How can a small protein cover hydrophobic side chains when charged and polar groups lie right beside them? That is the problem posed by this site on a MarR-family DNA-binding transcriptional regulator from Bacillota. The binder has 63 residues, forming two helices joined by an acidic loop.

Target sequence: MDELIGRSAEIIGLFCRQQTNVRKELPVRSSEMGALIFVERQAGQVTPLMLSAFFQISKPSVTTIIHSLVKKQFLRKIPSSSDGRSYSVELTPSGRALVSTMAEEYYRNLERLEEEMGEAEFALFINLMQKATDILGKKERRQ

Starting binder: MSEELERRLDELFRFFFQAAWRADADDDDDDDDDGGSSRSAILAYALLIIYRAITIVRRLRSQ

The two are predicted to dock like this:
Amino acid sequence: MDELIGRSAEIIGLFCRQQTNVRKELPVRSSEMGALIFVERQAGQVTPLMLSAFFQISKPSVTTIIHSLVKKQFLRKIPSSSDGRSYSVELTPSGRALVSTMAEEYYRNLERLEEEMGEAEFALFINLMQKATDILGKKERRQ
Amino acid sequence: MSEELERRLDELFRFFFQAAWRADADDDDDDDDDGGSSRSAILAYALLIIYRAITIVRRLRSQ
């Protein structure tokens, strides 16, 4: 039993290490990446208020993230014609390229797993991960 | 079912963003054991994983 648990910990650790072996240092902080992804996900233009409301962080914090991304040329501001004090943001071509490149690289990893394991084993792997996630997300038996 | 899954993925996306935002703030404040950058990198991968999952779920809903 202890040997099996120890082996499980090793396997999980190696799996996590492989996830970080997509080794490009991101040119943005992780919260900044999340903001870029949110902007990419929206069908229309994105306002600082929308970011603040969705992520439940203060508007000054959102403004700091936007400023950094504009300085890095991943976002640009679009002044609102109906209110001179407001603006929206959109991804620049560089910002879209960053999000799509990183998302595509991860998608390739999932494709590789399916190809190498086969559809049946891959589906089982994902189903078991879901079951484990559900078990661990229930905080009723800690200890 | 696909609509419910997308809502749950949105909740996870928000959760990991907030974790990333806190980790980024900790990096600015003082020293970290391994460095908040390792912790931040893992959180960025979590955000990307959830983004792909949302994309896949939306594609399945549009069938």

All structures and outcomes here come from computation, with none measured by experiment. Each step makes several replacements in the template, the best binder so far, so their individual effects can only be inferred. Residues belong to the binder unless marked as the target's.

Would Ala41 to Ile, Leu47 to Met and Tyr51 to Asp, all in helix 2, be a step backward? No, a predicted step forward. Ala41 only grazes target Ser30, whereas Ile41 packs against target Lys24, Glu25 and Leu26. Met47 firms up a faint contact with target Gly34. Asp51 gives up tyrosine's broad packing and hydrogen bond to target Glu40, but forms a salt bridge with target Arg41, which may offset having that glutamate nearby. This becomes the template.

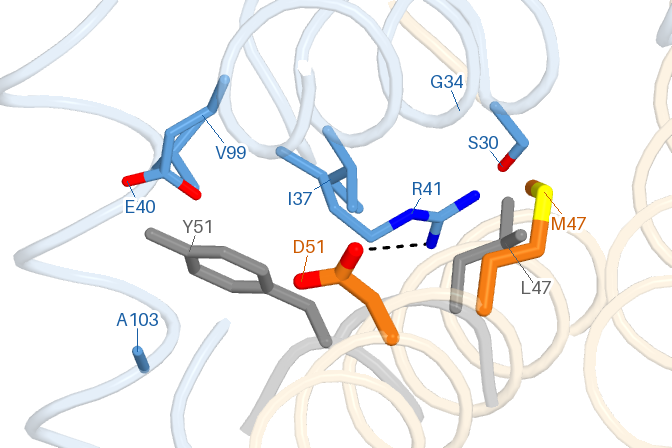
Tyr51 to Asp and Leu47 to Met near target Gly34, Glu40 and Arg41, with old side chains gray, new ones orange and target residues blue. Each close-up shows one of several predicted models, with close polar atoms joined by dashes; some don't hold up in repeat predictions, and the text doesn't count them.

What do Ile41 to Ala, Tyr45 to Leu and Ile49 to Leu do to binding? They greatly impair predicted binding. Ala41 hardly reaches the target loop, Leu45 trades target Thr20 and Met102 for Tyr106, and Leu49 moves from target Tyr106 to Leu110. The smaller side chains probably leave surface uncovered. The template stays.

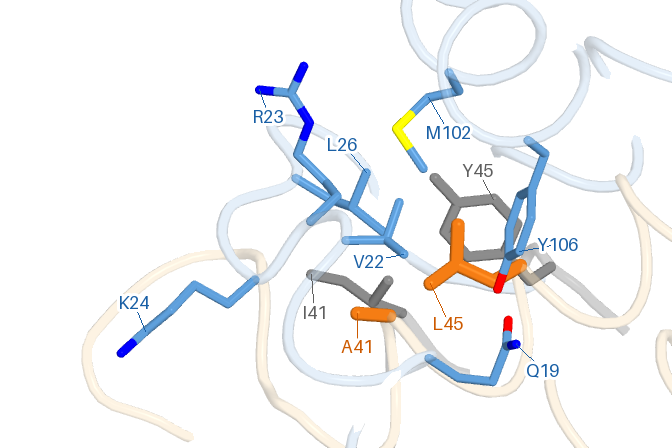
Tyr45 to Leu and Ile41 to Ala near target Leu26, Met102 and Tyr106.

How do Trp21 to Tyr, Gly35 to Asp, Tyr45 to Asp and Asp51 to Tyr look? Poor; modelled binding deteriorates. Tyr21 in helix 1 gains a hydrogen bond to target Ser61, and Asp45 one to target Tyr106, while loop position 35 remains out of contact. These gains may not repay the lost packing against target Met102 and salt bridge to target Arg41.

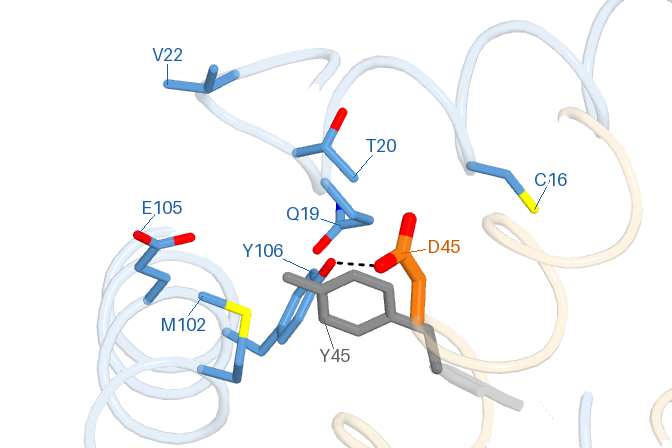
Tyr45 to Asp near target Thr20, Met102 and Tyr106.

True or false: Gln18 to Arg, Asp24 to Lys and Gly35 to Ser make a weaker binder? True, it is predicted to be much weaker, with no reliable placement on the target. In the template, Gln18 hydrogen-bonds to the backbone of target Phe55, and Asp24 to target Arg29 and Ser31. Lysine's side chain cannot accept hydrogen bonds and may repel that arginine.

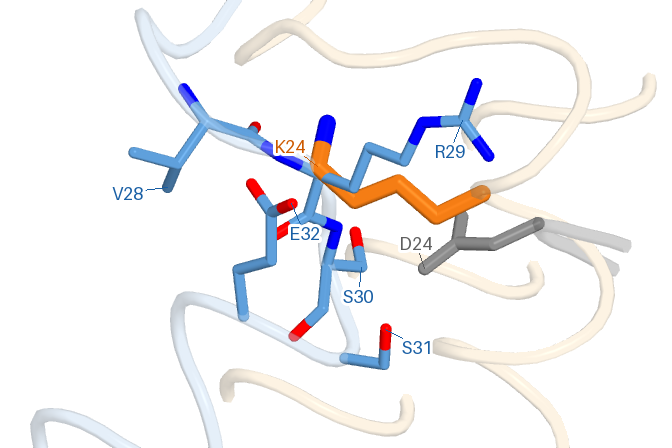
Asp24 to Lys, overlaid on the template's pose, near target Arg29, Ser30 and Ser31.

Do Phe17 to Ile, Met47 to His, Asp51 to Tyr and Ile54 to Gln cost us anything? Yes, predicted binding falls sharply, and the new contacts are uncertain. In the template, Phe17 and Met47 both cover target Gly34, while Asp51 and Ile54 engage target Arg41. Both patches may be disturbed.

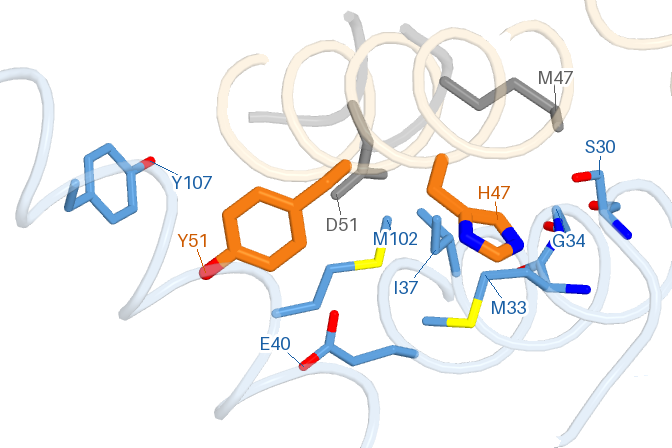
Asp51 to Tyr and Met47 to His, overlaid on the template's pose, near target Gly34, Ile37 and Glu40.

Are Ile41 to Leu, Tyr45 to Trp and Ile49 to Leu expected to increase affinity? No; a decrease is expected. Leu41 keeps target Leu26 but exchanges target Lys24 and Glu25 for Thr20. Trp45 still reaches target Met102, and Leu49 target Tyr106. All remain hydrophobic, which suggests that shape matters too.

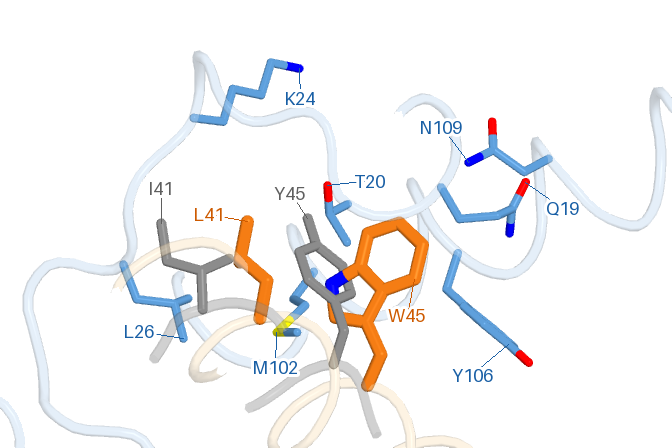
Tyr45 to Trp and Ile41 to Leu near target Thr20, Leu26 and Met102.

Would Gly36 to Thr, Tyr45 to Gln and Ile49 to Ser set the binder back? Yes, computed binding worsens. Thr36 in the loop newly touches target Glu25 and Leu26, but Gln45 leaves target Thr20 and Met102, and Ser49 swaps packing against target Tyr106 for a hydrogen bond. Polar groups seem ill suited to this largely hydrophobic patch.

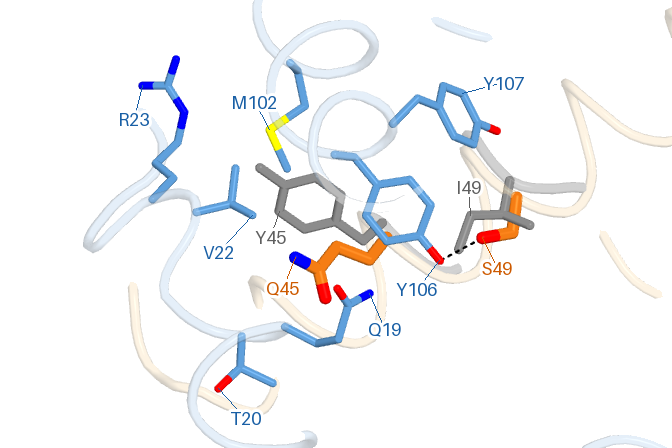
Tyr45 to Gln and Ile49 to Ser near target Thr20, Met102 and Tyr106.

What happens to binding with Trp21 to Leu, Asp24 to Glu and Ser40 to His? It is predicted to weaken. Glu24 and His40 still form hydrogen bonds around target Ser30, but the bond to target Arg29 disappears and Leu21 falls short of target Ser61. The fit here may be looser.

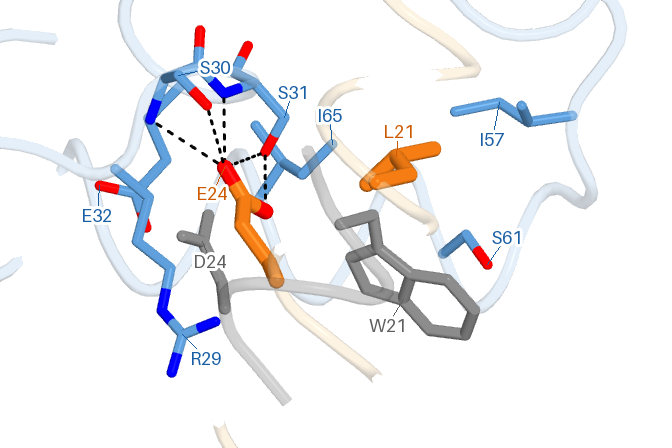
Asp24 to Glu and Trp21 to Leu near target Arg29, Ser31 and Ser61.

How do Asp29 to Glu, Ala44 to Leu and Ile49 to Val look for binding? Unfavorable; predicted binding declines. Loop position 29 has no lasting contact either way. Leu44 adds target Met102, but Tyr45 loses it, and Ile41 loses target Glu25 and Leu26, perhaps through crowding. The shorter Val49 no longer holds target Tyr106.

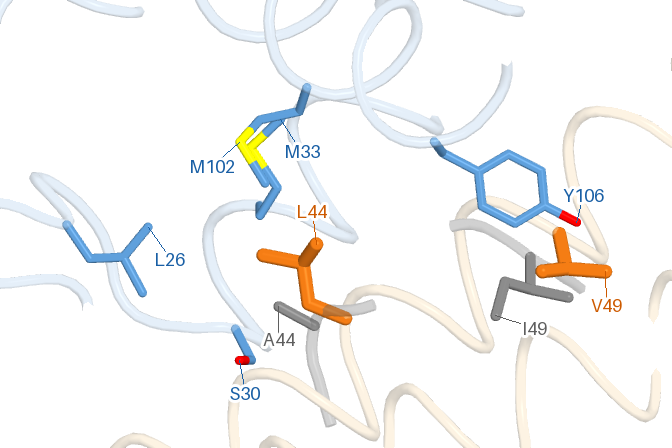
Ala44 to Leu and Ile49 to Val near target Met33, Met102 and Tyr106.

True or false: Phe17 to Met, Asp33 to Asn, Met47 to Leu and Ile54 to Glu weaken the binder? True, severely so in the prediction, which yields no dependable complex. The template's Phe17 lies among target Ser31, Gly34, Phe55 and Ile57, where flexible methionine may be a poor substitute for a ring. Without trustworthy new contacts, the cause stays open.

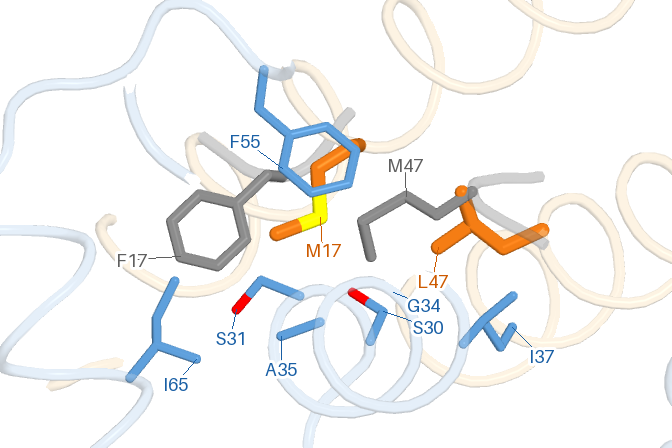
Phe17 to Met and Met47 to Leu near target Gly34, Ile37 and Phe55.

Is there a cost to Arg14 to Tyr, Asp24 to Phe and Arg58 to Lys? Yes, a large predicted loss, and the binder's position becomes uncertain. The template's Arg14 hydrogen-bonds to the backbone of target Phe54, and Asp24 to target Ser31. Aromatic rings probably cannot reproduce this polar arrangement.

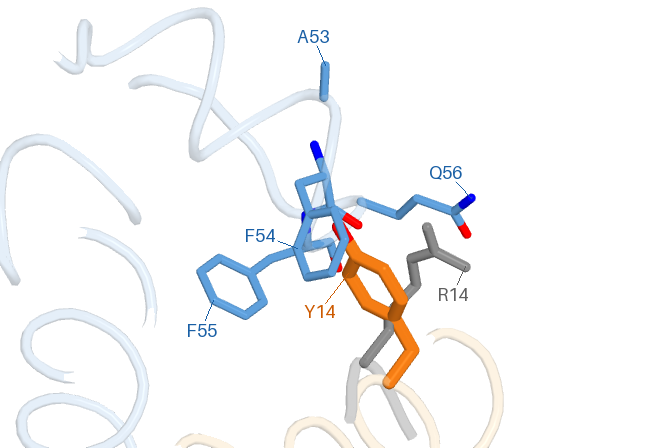
Arg14 to Tyr, overlaid on the template's pose, near target Phe54, Phe55 and Gln56.

Should Asp10 to Gly, Ile42 to Val and Ala44 to Pro raise affinity? No; it is expected to fall. Gly10 loses a salt bridge to target Arg41, and Val42 retreats from target Thr20. Pro44 touches more of the target than alanine does, but proline and glycine may destabilize their helices.

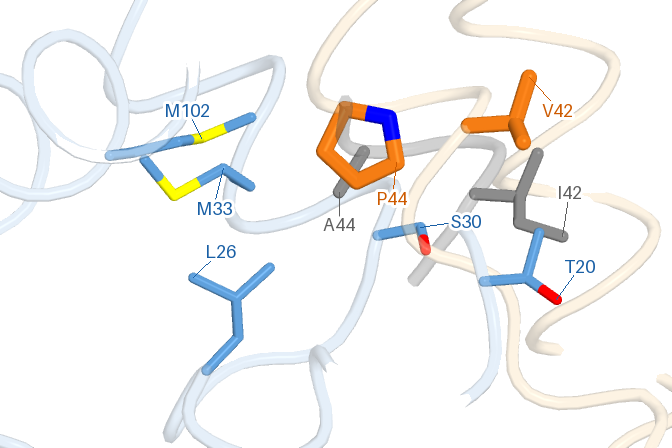
Ala44 to Pro and Ile42 to Val near target Thr20, Met33 and Met102.

Would Asp34 to Leu, Ile41 to Ser, Tyr45 to Ile and Asp51 to Ile be a step backward? Yes, modelled binding worsens greatly. Leu34 stays out of contact, Ser41 nearly lets go of the target loop, Ile45 leaves target Met102, and Ile51 cannot pair its charge with target Arg41 as aspartate does, being neutral. The binder shifts, plausibly because several anchors go together.

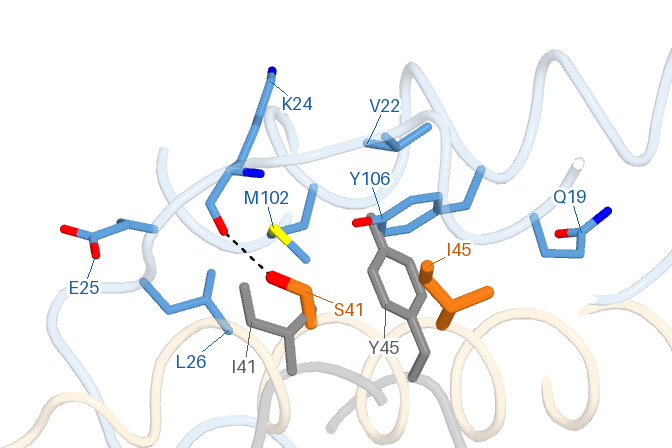
Ile41 to Ser and Tyr45 to Ile near target Leu26, Met102 and Tyr106.

What do Asp10 to Gln, Trp21 to Ala, Ile41 to Ala and Tyr45 to Asp do? They badly impair predicted binding, leaving no convincing placement. The likely burden is losing a charge beside target Arg41 along with the large side chains covering target Ile57, Leu26 and Met102.

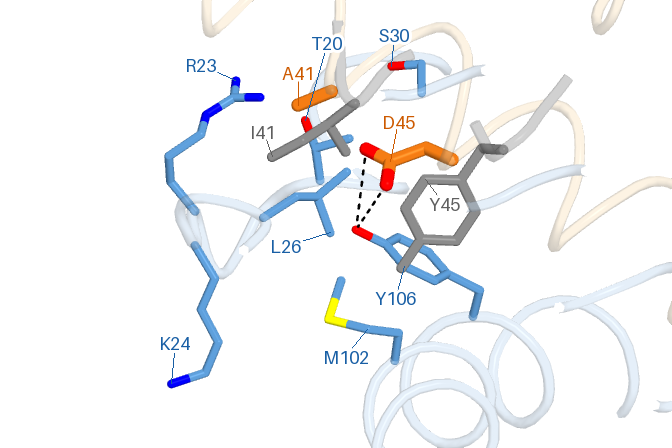
Tyr45 to Asp and Ile41 to Ala near target Thr20, Leu26 and Met102.

How do Asp27 to Arg, Ser38 to Arg and Thr55 to Lys look? Promising: predicted binding improves. Thr55 has no stable partner, whereas Lys55 forms a salt bridge with target Glu40, possibly easing that residue's repulsion of Asp51. The other contacts do not explain the gain: Arg27 brings a like charge near target Arg29, Arg38 has no steady partner yet, and Asp10 and Asp28 lose salt bridges. This design succeeds the first step's as the template.

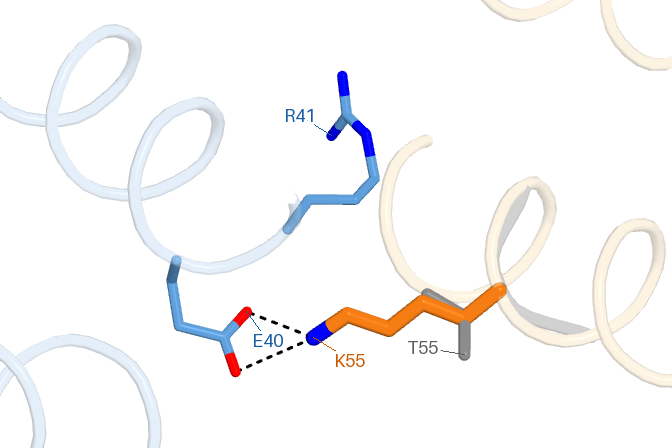
Thr55 to Lys near target Glu40 and Arg41.

True or false: Ser40 to Ala, Ala44 to Val, Ala53 to Gln and Arg61 to Ala make a weaker binder? False, it is predicted to be stronger. Ala44 touches only target Met33, while Val44 adds target Ser30 and Met102, perhaps filling the space without crowding. Position 40 still only brushes the target, and positions 53 and 61 stay clear. All four replacements enter the template.

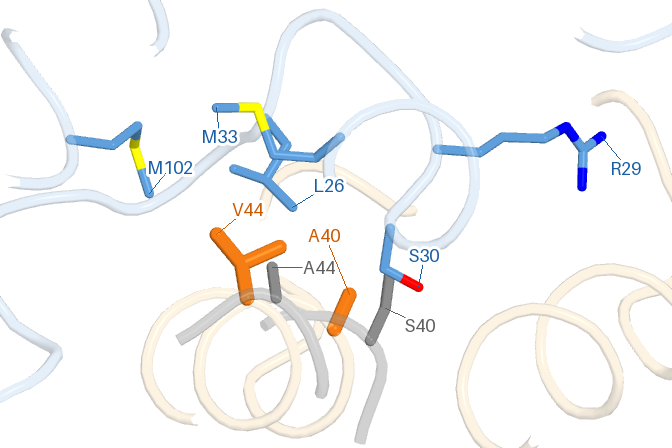
Ala44 to Val and Ser40 to Ala near target Ser30, Met33 and Met102.

Do Phe17 to Asn, Asp24 to Trp, Val44 to Phe and Lys55 to Tyr cost anything? Yes, much predicted binding is lost, and no reliable arrangement emerges. They remove the ring against target Phe55, the carboxylate at target Ser30 and Ser31, and the charge facing target Glu40. Phe44 may also be too bulky. The template stays.

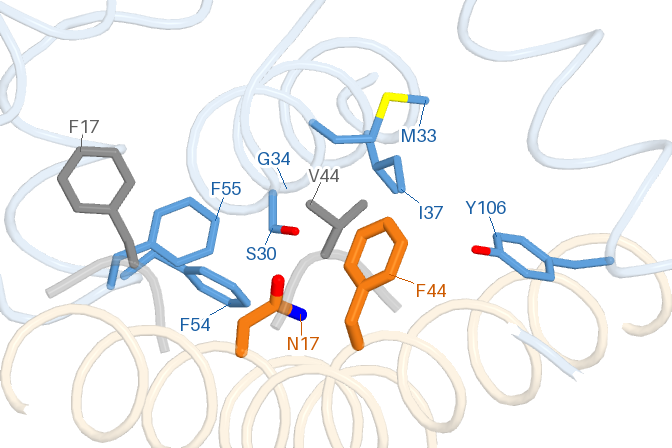
Val44 to Phe and Phe17 to Asn near target Met33, Gly34 and Phe55.

The best design combines the first, fifteenth and sixteenth steps and is predicted to bind far better than the start, with a confidently modelled interface: MSEELERRLDELFRFFFQAAWRADADRDDDDDDDGGSRRAIILVYAMLIIDRQIKIVRRLASQ

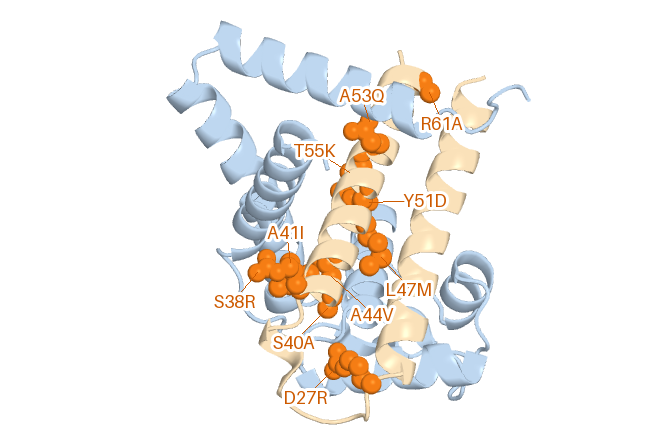
The final complex, with the target pale blue, the binder pale orange and side chains that differ from the start as orange spheres.

On helix 1, the predictions favor keeping aromatic Phe13, Phe17 and Trp21 over the patch around target Phe55 and Ile57. Arg14 and Gln18 supply hydrogen bonds to the target backbone, and the short, acidic Asp24 suits target Ser30 and Ser31.

On helix 2, they favor branched Ile41 against the loop at target Leu26, modest Val44 at target Met33, and Met47 over target Gly34. Tyr45, Leu48 and Ile49 cover the hydrophobic surface around target Met102 and Tyr106, while Asp51 and Lys55 offer opposite charges to target Arg41 and Glu40. Although no replacement is tested alone, the predictions argue against shrinking positions 21 or 41, replacing Phe17, Asp24 or Tyr45, neutralizing Asp51, or putting proline or a bulky side chain at position 44.